Mutating a nanobody against mouse TREX2

The starting design was a nanobody modelled against two helical segments and an adjoining loop of mouse three prime repair exonuclease 2 (TREX2). All structures and binding outcomes described here were predicted by computation, and none was measured in an experiment.

Target sequence: MSEPPRAETFVFLDLEATGLPNMDPEIAEISLFAVHRSSLENPERDDSGSLVLPRVLDKLTLCMCPERPFTAKASEITGLSSESLMHCGKAGFNGAVVRTLQGFLSRQEGPICLVAHNGFDYDFPLLCTELQRLGAHLPQDTVCLDTLPALRGLDRAHSHGTRAQGRKSYSLASLFHRYFQAEPSAAHSAEGDVHTLLLIFLHRAPELLAWADEQARSWAHIEPMYVPPDGPSLEA

Starting nanobody: QLQLVESGGGLVQAGGSMRLSCAASGTLRDFLMGWHRQAPGKQRELVAKIFLGITIYDDSVKGRFTISRDNTKNTVYLQMNSLKVEDTAVYYCAAERAVYDDDDYWGQGTQVTVSS

Folding the sequences together gives this model.
């Protein structure tokens, strides 16, 4: 297994969707923050010494109306519904969304590392599913990093024992509270969760950059969460 | 299945130096690598471990022992300086996955004997 390419841009992402993986969910909101490696190597701070987001920061946040219904729980948590999305005239994850995502990524210095929390189990497979349904691709040298196993593994590496830590929570909210002694703002929106994730990343940036350089997975190895509906519309 | 093979052990006089090597049958990329030792009549204990440049040493060996790894050769080293009679033990190489609580992988061990 070859080493992953060294990413120059890190694209932090979060998805809100209609439900859990076993419900074949569809994306309802996506948020992306693109941050150059140099900004992660040199974190910015305010007058009190608190970490702040980099001044050079591209953002993209889109809502879209899924065809599958939201579970009651997903709608409650996200504050999104098919009714509200349709009322605002939002179409689904379609060609326009793909072109917008591709345009956003194409202006970033590559290679790109996508970063998501619990991303190997949720965000990356789901995005892969939606892209595959439309025959769309990301740049060939794209890699991805899941901050949940990365932070757990880094904490294990600092432990003096021969076994991993016990039952610490590595949820986004738990990590934010542990690192900043505060509650994250704007929870349960894609953009709010990306903001929180980026702050967490900045807190551990040297170690997470080293993790990315050795451990990031190729996007090409991400499998879709489920087989997208792909009727036999083309006769041989 | 990862296989680990230690080498470099033997007899050395107190104050001397020795380097142990641990060759792996596959990539070490995902693994916390470590050296453990077991002296006669004692329990096996951690000596040093390494992952992504993060190193941990037992207090009894700090400043004298250095763990390092070469991912291109799938090999982990333990440089042992200023050896003491108390360092006499069988030294084992171990690999533990960084993320998951899978079973650990162990080598067969190599004897280090420090004579006075």
């Amino acid at each position: 297994m070859s080493e992953p390419p060294r990413a120059e841009t890190f694209v932090f992402l979060d998805l809100e969707a209609t439900g859990l993986p076993n419900m074949d969910p569809e994306i309802a909101e996506i948020s992306l923050f693109a941050v150059h490696r140099s900004s992660l190597e040199n974190p910015e701070r305010d007058d009190s010494g608190s970490l702040v987001l980099p001044r050079v920061l591209d953002k993209l946040t889109l809502c879209m109306c899924p065809e599958r219904p939201f579970t009651a729980k997903a709608s409650e948590i996200t504050g999104l519904s098919s009714e509200s999305l349709m009322h605002c005239g939002k179409a689904g994850f379609n060609g326009a969304v793909v072109r917008t995502l591709q345009g956003f990524l194409s202006r970033q210095e590559g290679p790109i590392c996508l970063v998501a929390h619990n991303g190997f189990d949720y965000d990356f497979p789901l995005l892969c599913t939606e892209l595959q349904r439309l025959g769309a691709h990301l740049p060939q040298d794209t890699v991805c990093l899941d901050t949940l196993p990365a932070l757990r593994g880094l904490d294990r590496a600092h432990s003096h024992g021969t076994r991993a830590q016990g039952r610490k929570s590595y949820s986004l909210a738990s990590l934010f509270h542990r690192y900043f002694q505060a509650e994250p703002s704007a929870a349960h929106s894609a953009e709010g969760d990306v903001h929180t994730l980026l702050l967490i990343f900045l807190h551990r940036a040297p170690e997470l950059l080293a993790w990315a350089d050795e451990q990031a997975r190729s996007w090409a190895h991400i499998e879709p969460m489920y087989v997208p509906p792909d009727g036999p519309s083309l006769e041989a | 299945q990862l296989q680990l093979v230690e080498s470099g052990g033997g007899l050395v006089q107190a104050g001397g130096s020795m380097r142990l090597s641990c060759a792996a049958s596959g990539t070490l990329r995902d693994f916390l690598m470590g050296w453990h030792r077991q002296a006669p009549g004692k329990q096996r204990e951690l000596v040093a471990k390494i992952f992504l440049g993060i190193t941990i040493y037992d207090d009894s060996v700090k400043g004298r022992f250095t763990i390092s790894r070469d991912n291109t050769k799938n090999t982990v080293y333990l440089q042992m300086n200023s050896l003491k009679v108390e360092d006499t033990a069988v030294y084992y190489c171990a690999a533990e996955r960084a993320v998951y609580d899978d079973d650990d992988y162990w080598g067969q061990g190599t004897q280090v004997t420090v004579s006075s």

Residues are numbered sequentially along each chain, not by an antibody scheme. The nanobody's CDR3 gathered around target R156, which formed hydrogen bonds with the backbone of binder R97, A98 and Y100 and salt bridges with binder E96 and D101. Target A157 and W211 offered nonpolar surface to binder L32, F51, L52, I54 and V99. In CDR2, K49 hydrogen-bonded to the target backbone where the helix bearing R156 gave way to a loop, and I56 lay against target H158 and H160. In CDR1, R29 reached target E214 and Q215 on the other helix.

Each mutant was made from the best design so far, called the parent, and compared with it.

1. L32I altered a CDR1 leucine that rested against target R156 and A157. Predicted binding was improved, and the mutant became the parent. Isoleucine kept both contacts, and binder K49 now also touched target A157. A side chain branched closer to the backbone may have fitted this part of the helix more snugly.

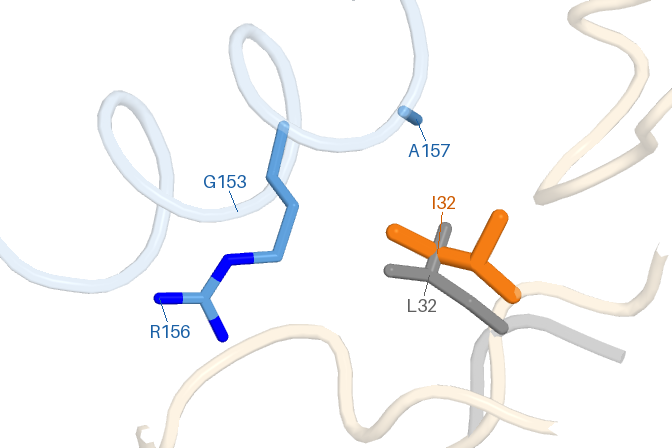
L32I is shown with the old side chain in gray, the new one in orange, and target G153, R156 and A157 in blue. Each close-up shows one of several predicted models, with close polar atoms joined by dashes; a bond that most other predictions lack is treated as absent in the text.

2. K49M/L52M replaced two CDR2 residues: the lysine hydrogen-bonded to target R156 and S159, and the leucine lying against target W211 and E214. Predicted affinity fell sharply, and the parent was retained. The complex could not be modelled reliably. Methionine cannot donate lysine's hydrogen bonds, a plausible cause, but the two mutations were not separated.

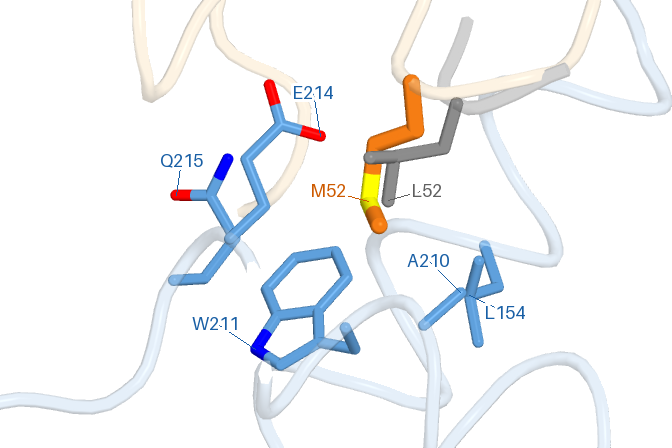
L52M is shown among target L154, A210, W211, E214 and Q215.

3. R29K/Y100K changed a CDR1 arginine hydrogen-bonded to target E214 and Q215, and a CDR3 tyrosine whose backbone bonded to target R156. The pair outperformed the parent in silico and was carried forward. K29 kept its bonds, added one to the backbone of target S2 and settled against Q215, while K100 preserved the backbone bond. The new contacts arose at position 29, but either mutation could have supplied the gain.

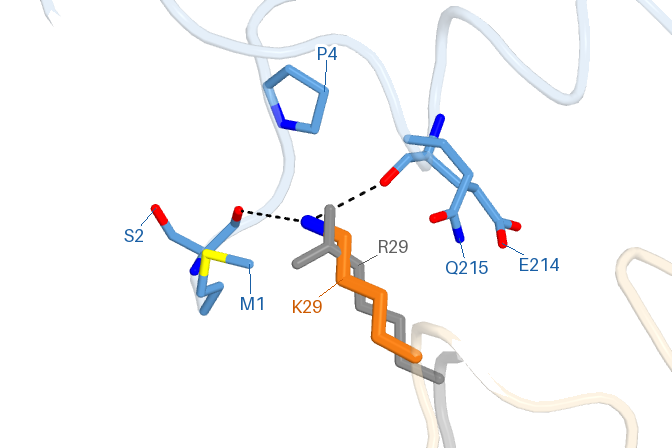
R29K is shown with target S2, E214, Q215 and their neighbors.

4. K49P removed the lysine that touched target A157 and hydrogen-bonded to R156 and S159. It was computed to be strongly unfavorable and was discarded. No dependable binding geometry emerged. Proline offers no amine to the carbonyls at the end of the target helix, and it may also have distorted the binder's own strand.

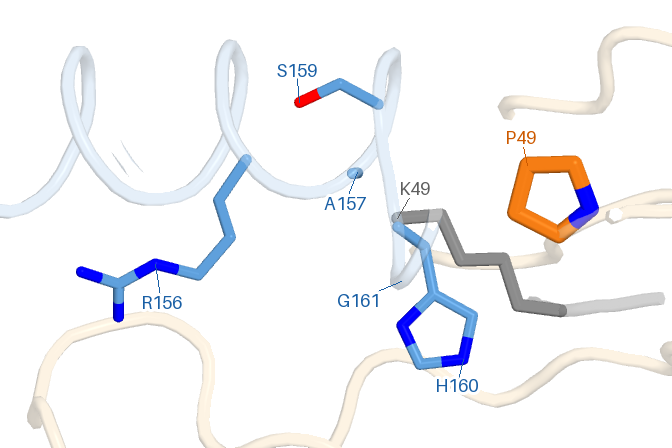
K49P is shown beside target R156, A157, S159, H160 and G161.

5. L52W/D104Q enlarged the leucine next to target W211 and E214 and neutralized a CDR3 aspartate that formed a salt bridge with target R163. Predicted binding was greatly reduced, so neither mutation was kept. The mutant's placement was too uncertain to assign contacts. Crowding by tryptophan, the lost charge or both could have been responsible.

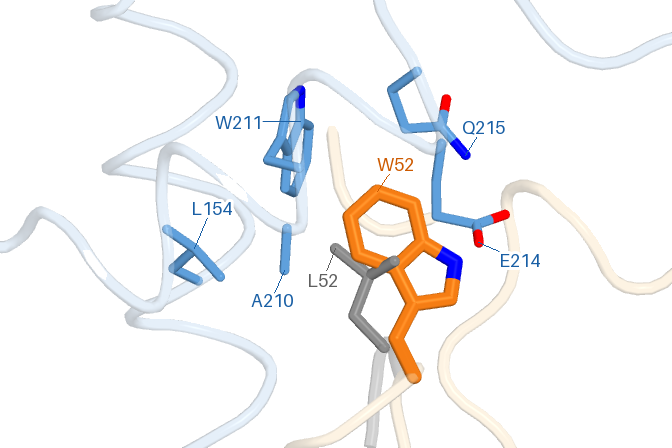
L52W is shown with nearby target residues, including A210, W211 and E214.

6. R97H changed a CDR3 residue that met target R156 through its backbone. Predicted affinity rose, and H97 entered the parent. The backbone bond persisted, and binder V99 gained one of its own to R156. Histidine may have acted indirectly, favoring a loop shape that presented the main chain better to the target arginine.

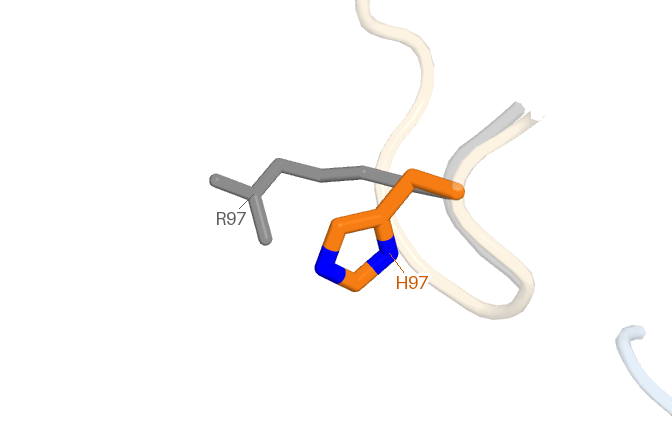
R97H is shown with no target residue near enough to be drawn.

7. D104P replaced the aspartate paired with target R163. Predicted binding was essentially unchanged, and the parent stood. Proline made no lasting target contact, but binder D101 gained a salt bridge with target R167, and binder I54 shifted from target A157 toward E207. The bridge at position 104 appeared dispensable, perhaps because other contacts compensated.

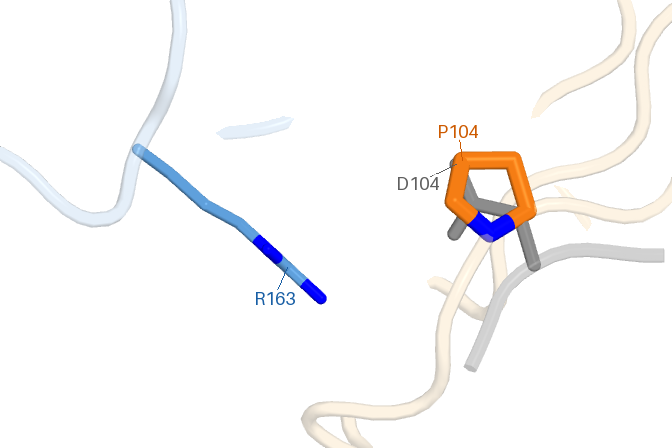
D104P is shown next to target R163.

8. E96Y put an aromatic ring in place of a CDR3 glutamate that lay against target R163 and paired with its charge. The mutant underperformed in silico and was set aside. Tyrosine touched target T162 instead. Its bulky ring may have been hard to accommodate beside this loop, so the lost charge was not necessarily the cause.

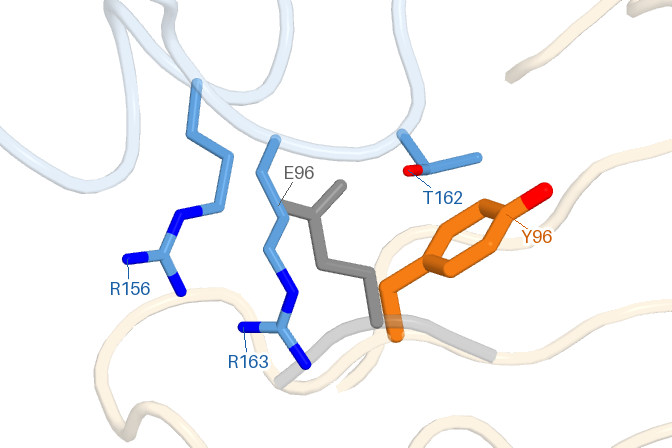
E96Y is shown with target R156, T162 and R163.

9. D30K reversed the charge of a CDR1 residue that only grazed target Q215. The change was computed to be about neutral and was not adopted. Lysine likewise just brushed Q215, although some contacts shifted elsewhere. Position 30 probably lay too far toward the rim for its charge to matter.

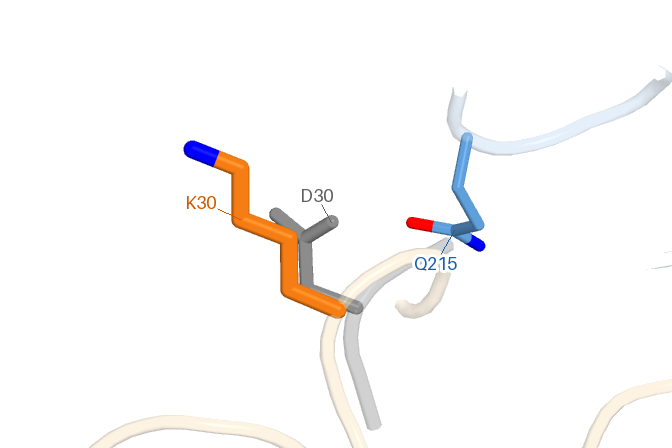
D30K is shown near target Q215.

10. K29R/I32L restored two starting residues, replacing the lysine against target Q215 and the isoleucine against target R156 and A157. Predicted affinity fell, and the parent was kept. R29 added a hydrogen bond to the backbone of target E214, and L32 touched the same partners as isoleucine. These contacts did not explain the loss, though it agreed with the preference for isoleucine in mutant 1.

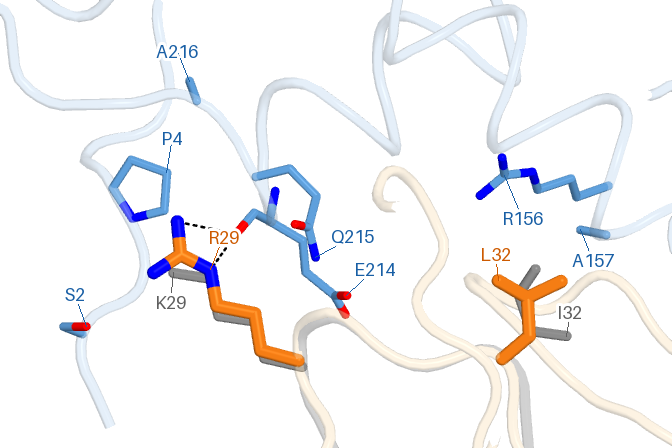
K29R/I32L is shown with target residues including R156, A157, E214 and Q215.

11. K29R/K100Y undid the mutations of mutant 3, at the lysine touching target Q215 and the lysine whose backbone bonded to target R156. The reversal was predicted to diminish binding and was dropped. R29 bonded to the backbone of target E214, Q215 and A216, and Y100 kept its bond, but binder E96 and D104 each lost an interaction with target R163. Extra hydrogen bonds at one edge evidently did not guarantee a better interface overall.

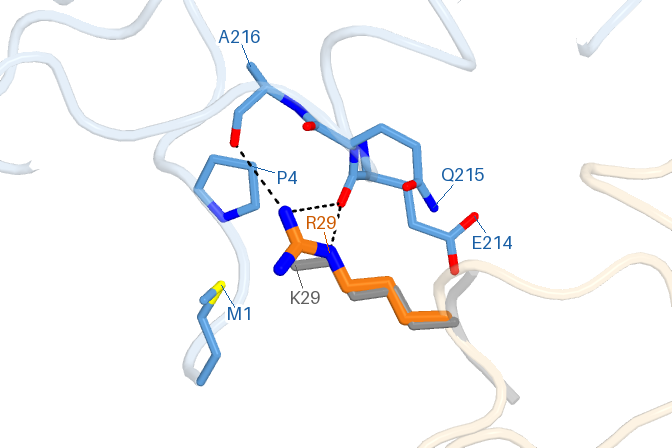
K29R is shown with target M1, P4, E214, Q215 and A216.

12. L52W, this time alone, replaced the leucine lying on target W211 and E214. It underperformed by a wide margin in silico, and leucine stayed. Tryptophan touched E214 and Q215 but not W211, while binder K29 lost target Q215 and binder I56 lost target H160. The ring was probably too large for the site, which could also account for mutant 5.

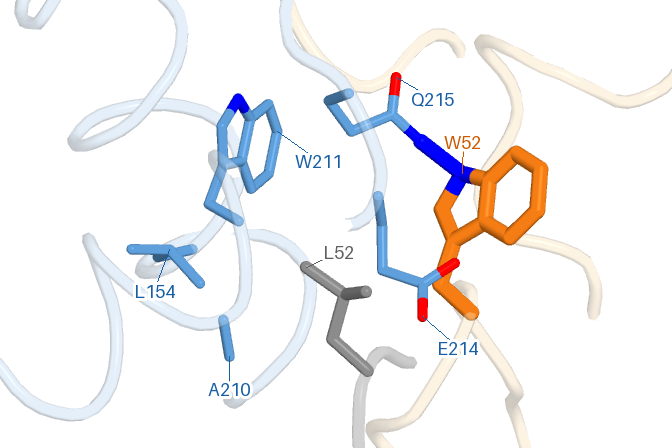
L52W is shown among target L154, A210, W211, E214 and Q215.

13. K29R/E96A exchanged the lysine at target Q215 and truncated the glutamate paired with target R163. Predicted affinity held roughly level, leaving the parent in place. R29 added a bond to the backbone of target E214, while A96 scarcely reached R163. Unless the mutations offset each other, the salt bridge was expendable, suggesting that bulk had been the difficulty with E96Y.

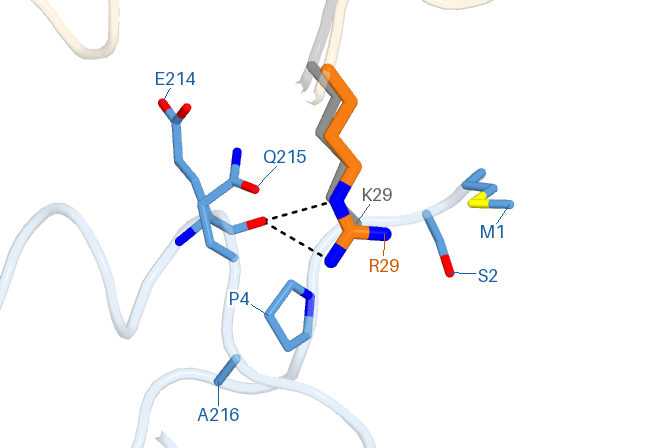
K29R is shown beside target S2, E214, Q215 and adjacent residues.

14. D101W/D104E changed two CDR3 aspartates that formed salt bridges with target R156 and R163, respectively. The combination was computed to be unfavorable and was not retained. E104 kept its bridge, whereas W101 lay against target R152, Q165 and G166, and binder V99 lost its backbone bond to R156. A weakened network around R156 was a likely reason, although D101W was not examined alone.

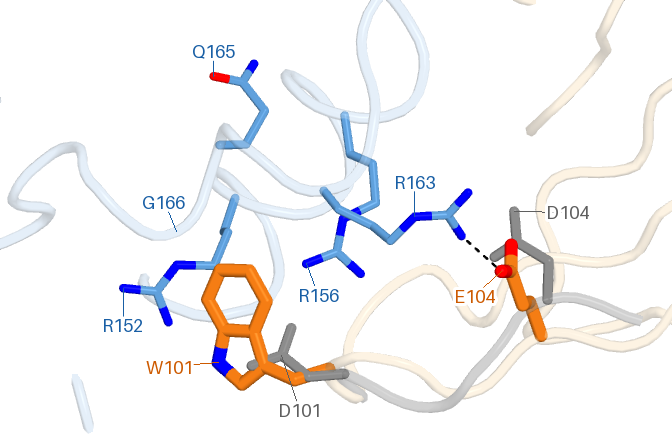
D101W/D104E is shown with target R152, R156, R163, Q165 and G166.

15. I54L/I56L moved the branch point in two CDR2 side chains, the first touching target A157 and H158 and the second H158 and H160. Predicted binding was reduced, and both isoleucines stayed. L56 kept its partners, but L54 left its own for target E207, and binder K49 no longer rested on A157. Shape seemed to matter here, since hydrophobicity had hardly changed.

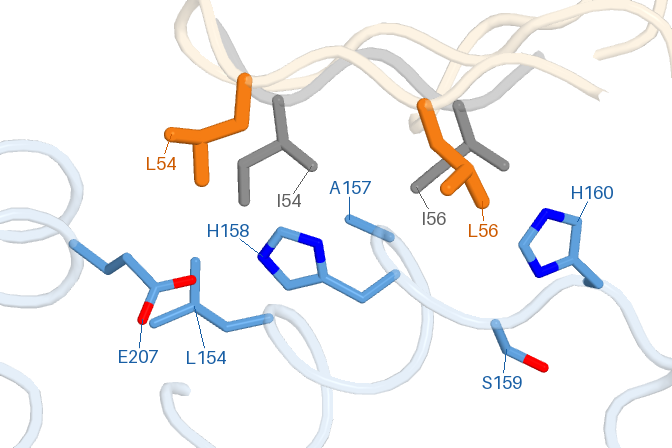
I54L/I56L is shown with target residues including A157, H158, H160 and E207.

16. I32V/D104A shortened both the isoleucine on target R156 and A157 and the aspartate paired with target R163. Predicted affinity fell steeply, and the mutant was discarded. V32 reached only A157, A104 made no persistent contact, and binder V99 lost its bond to R156. Because position 104 had tolerated proline, poorer packing by valine was the likelier cause, though this was not isolated.

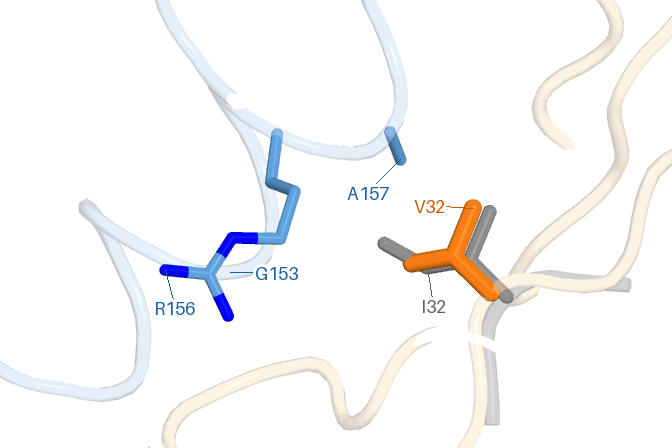
I32V is shown beside target G153, R156 and A157.

17. L28I/G53I changed a CDR1 leucine and a CDR2 glycine, neither in regular contact with the target. The pair was predicted to boost binding and became the parent. I28 remained off the interface, whereas I53 lay against target P206, E207 and A210. Its neighbors L52 and I54 gained contacts with target A210 and E207, respectively. Broader coverage of this helix was a plausible explanation, but L28I may also have contributed.

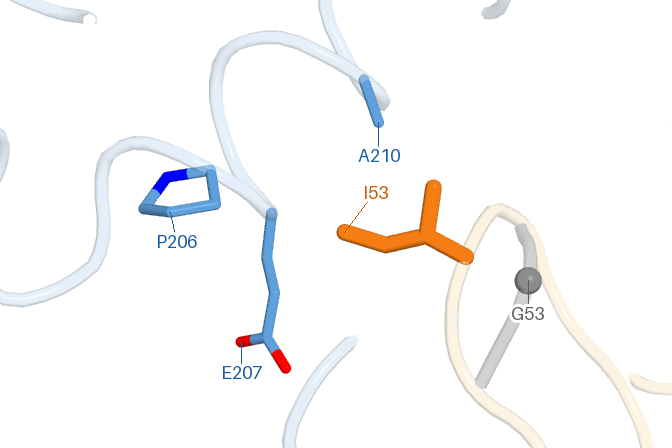
G53I is shown with target P206, E207 and A210.

18. K29E/A98E introduced glutamates at the lysine bonded to target E214 and Q215 and at the alanine whose backbone bonded to target R156. The mutant was computed to be highly unfavorable and went no further. No trustworthy model of the complex resulted. E29 may have been repelled by target E214, or E98 may have disturbed CDR3 around R156.

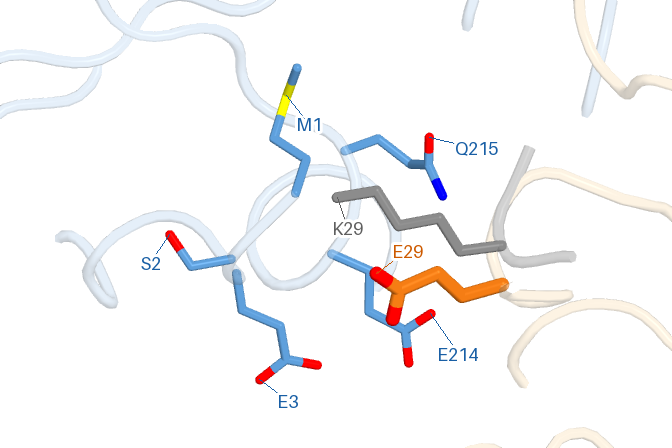
K29E is shown with target M1, S2, E3, E214 and Q215.

19. T55I replaced a CDR2 threonine that had no consistent target partner. Predicted binding was about the same, and threonine was kept. Isoleucine found no partner either, although contacts shifted elsewhere. The added nonpolar surface probably brought nothing because it was not buried against the target.

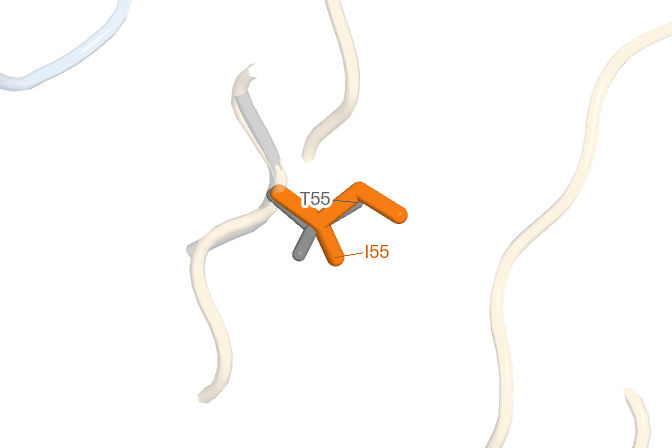
T55I is shown without target residues, as none lay close enough.

The best design overall was mutant 17, which carried L28I/R29K/L32I/G53I/R97H/Y100K. It far outperformed the starting nanobody in silico, and its interface was predicted with confidence.

Final nanobody: QLQLVESGGGLVQAGGSMRLSCAASGTIKDFIMGWHRQAPGKQRELVAKIFLIITIYDDSVKGRFTISRDNTKNTVYLQMNSLKVEDTAVYYCAAEHAVKDDDDYWGQGTQVTVSS

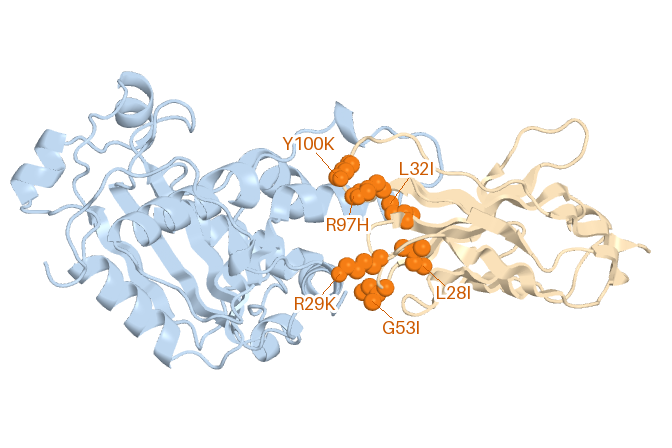
The final complex is shown with the target in pale blue, the binder in pale orange, and side chains that differ from the start as orange spheres.

The predictions favor a binder that surrounds target R156, using the CDR3 backbone at positions 97, 98 and 100 together with an aspartate at 101. Histidine is preferred to arginine at 97, possibly for its effect on loop shape. Beside this network, they favor isoleucine at 32 against target R156 and A157, and lysine at 49 to hydrogen-bond to the backbone at the helix end. Both mutants lacking K49 lost a reliable binding geometry.

Across the two helices, the predictions favor nonpolar side chains of closely matched shape: binder F51, L52 and V99 around target W211, and the isoleucine pair at 54 and 56 along target A157, H158 and H160. Isoleucine at 53, introduced together with I28, extends this surface to target P206, E207 and A210. Near target E214 and Q215, a basic residue suits binder position 29, and lysines at 29 and 100 are favored as a pair.

The predictions argue against tryptophan at 52, tyrosine at 96 and proline at 49. On the less direct evidence of double mutants, they also discourage shrinking residue 32, trading D101 for a bulky ring, and placing acids at 29 and 98. Binder positions 30 and 55 and the individual salt bridges to target R163 appear more forgiving, though the changes tried there brought no predicted gain.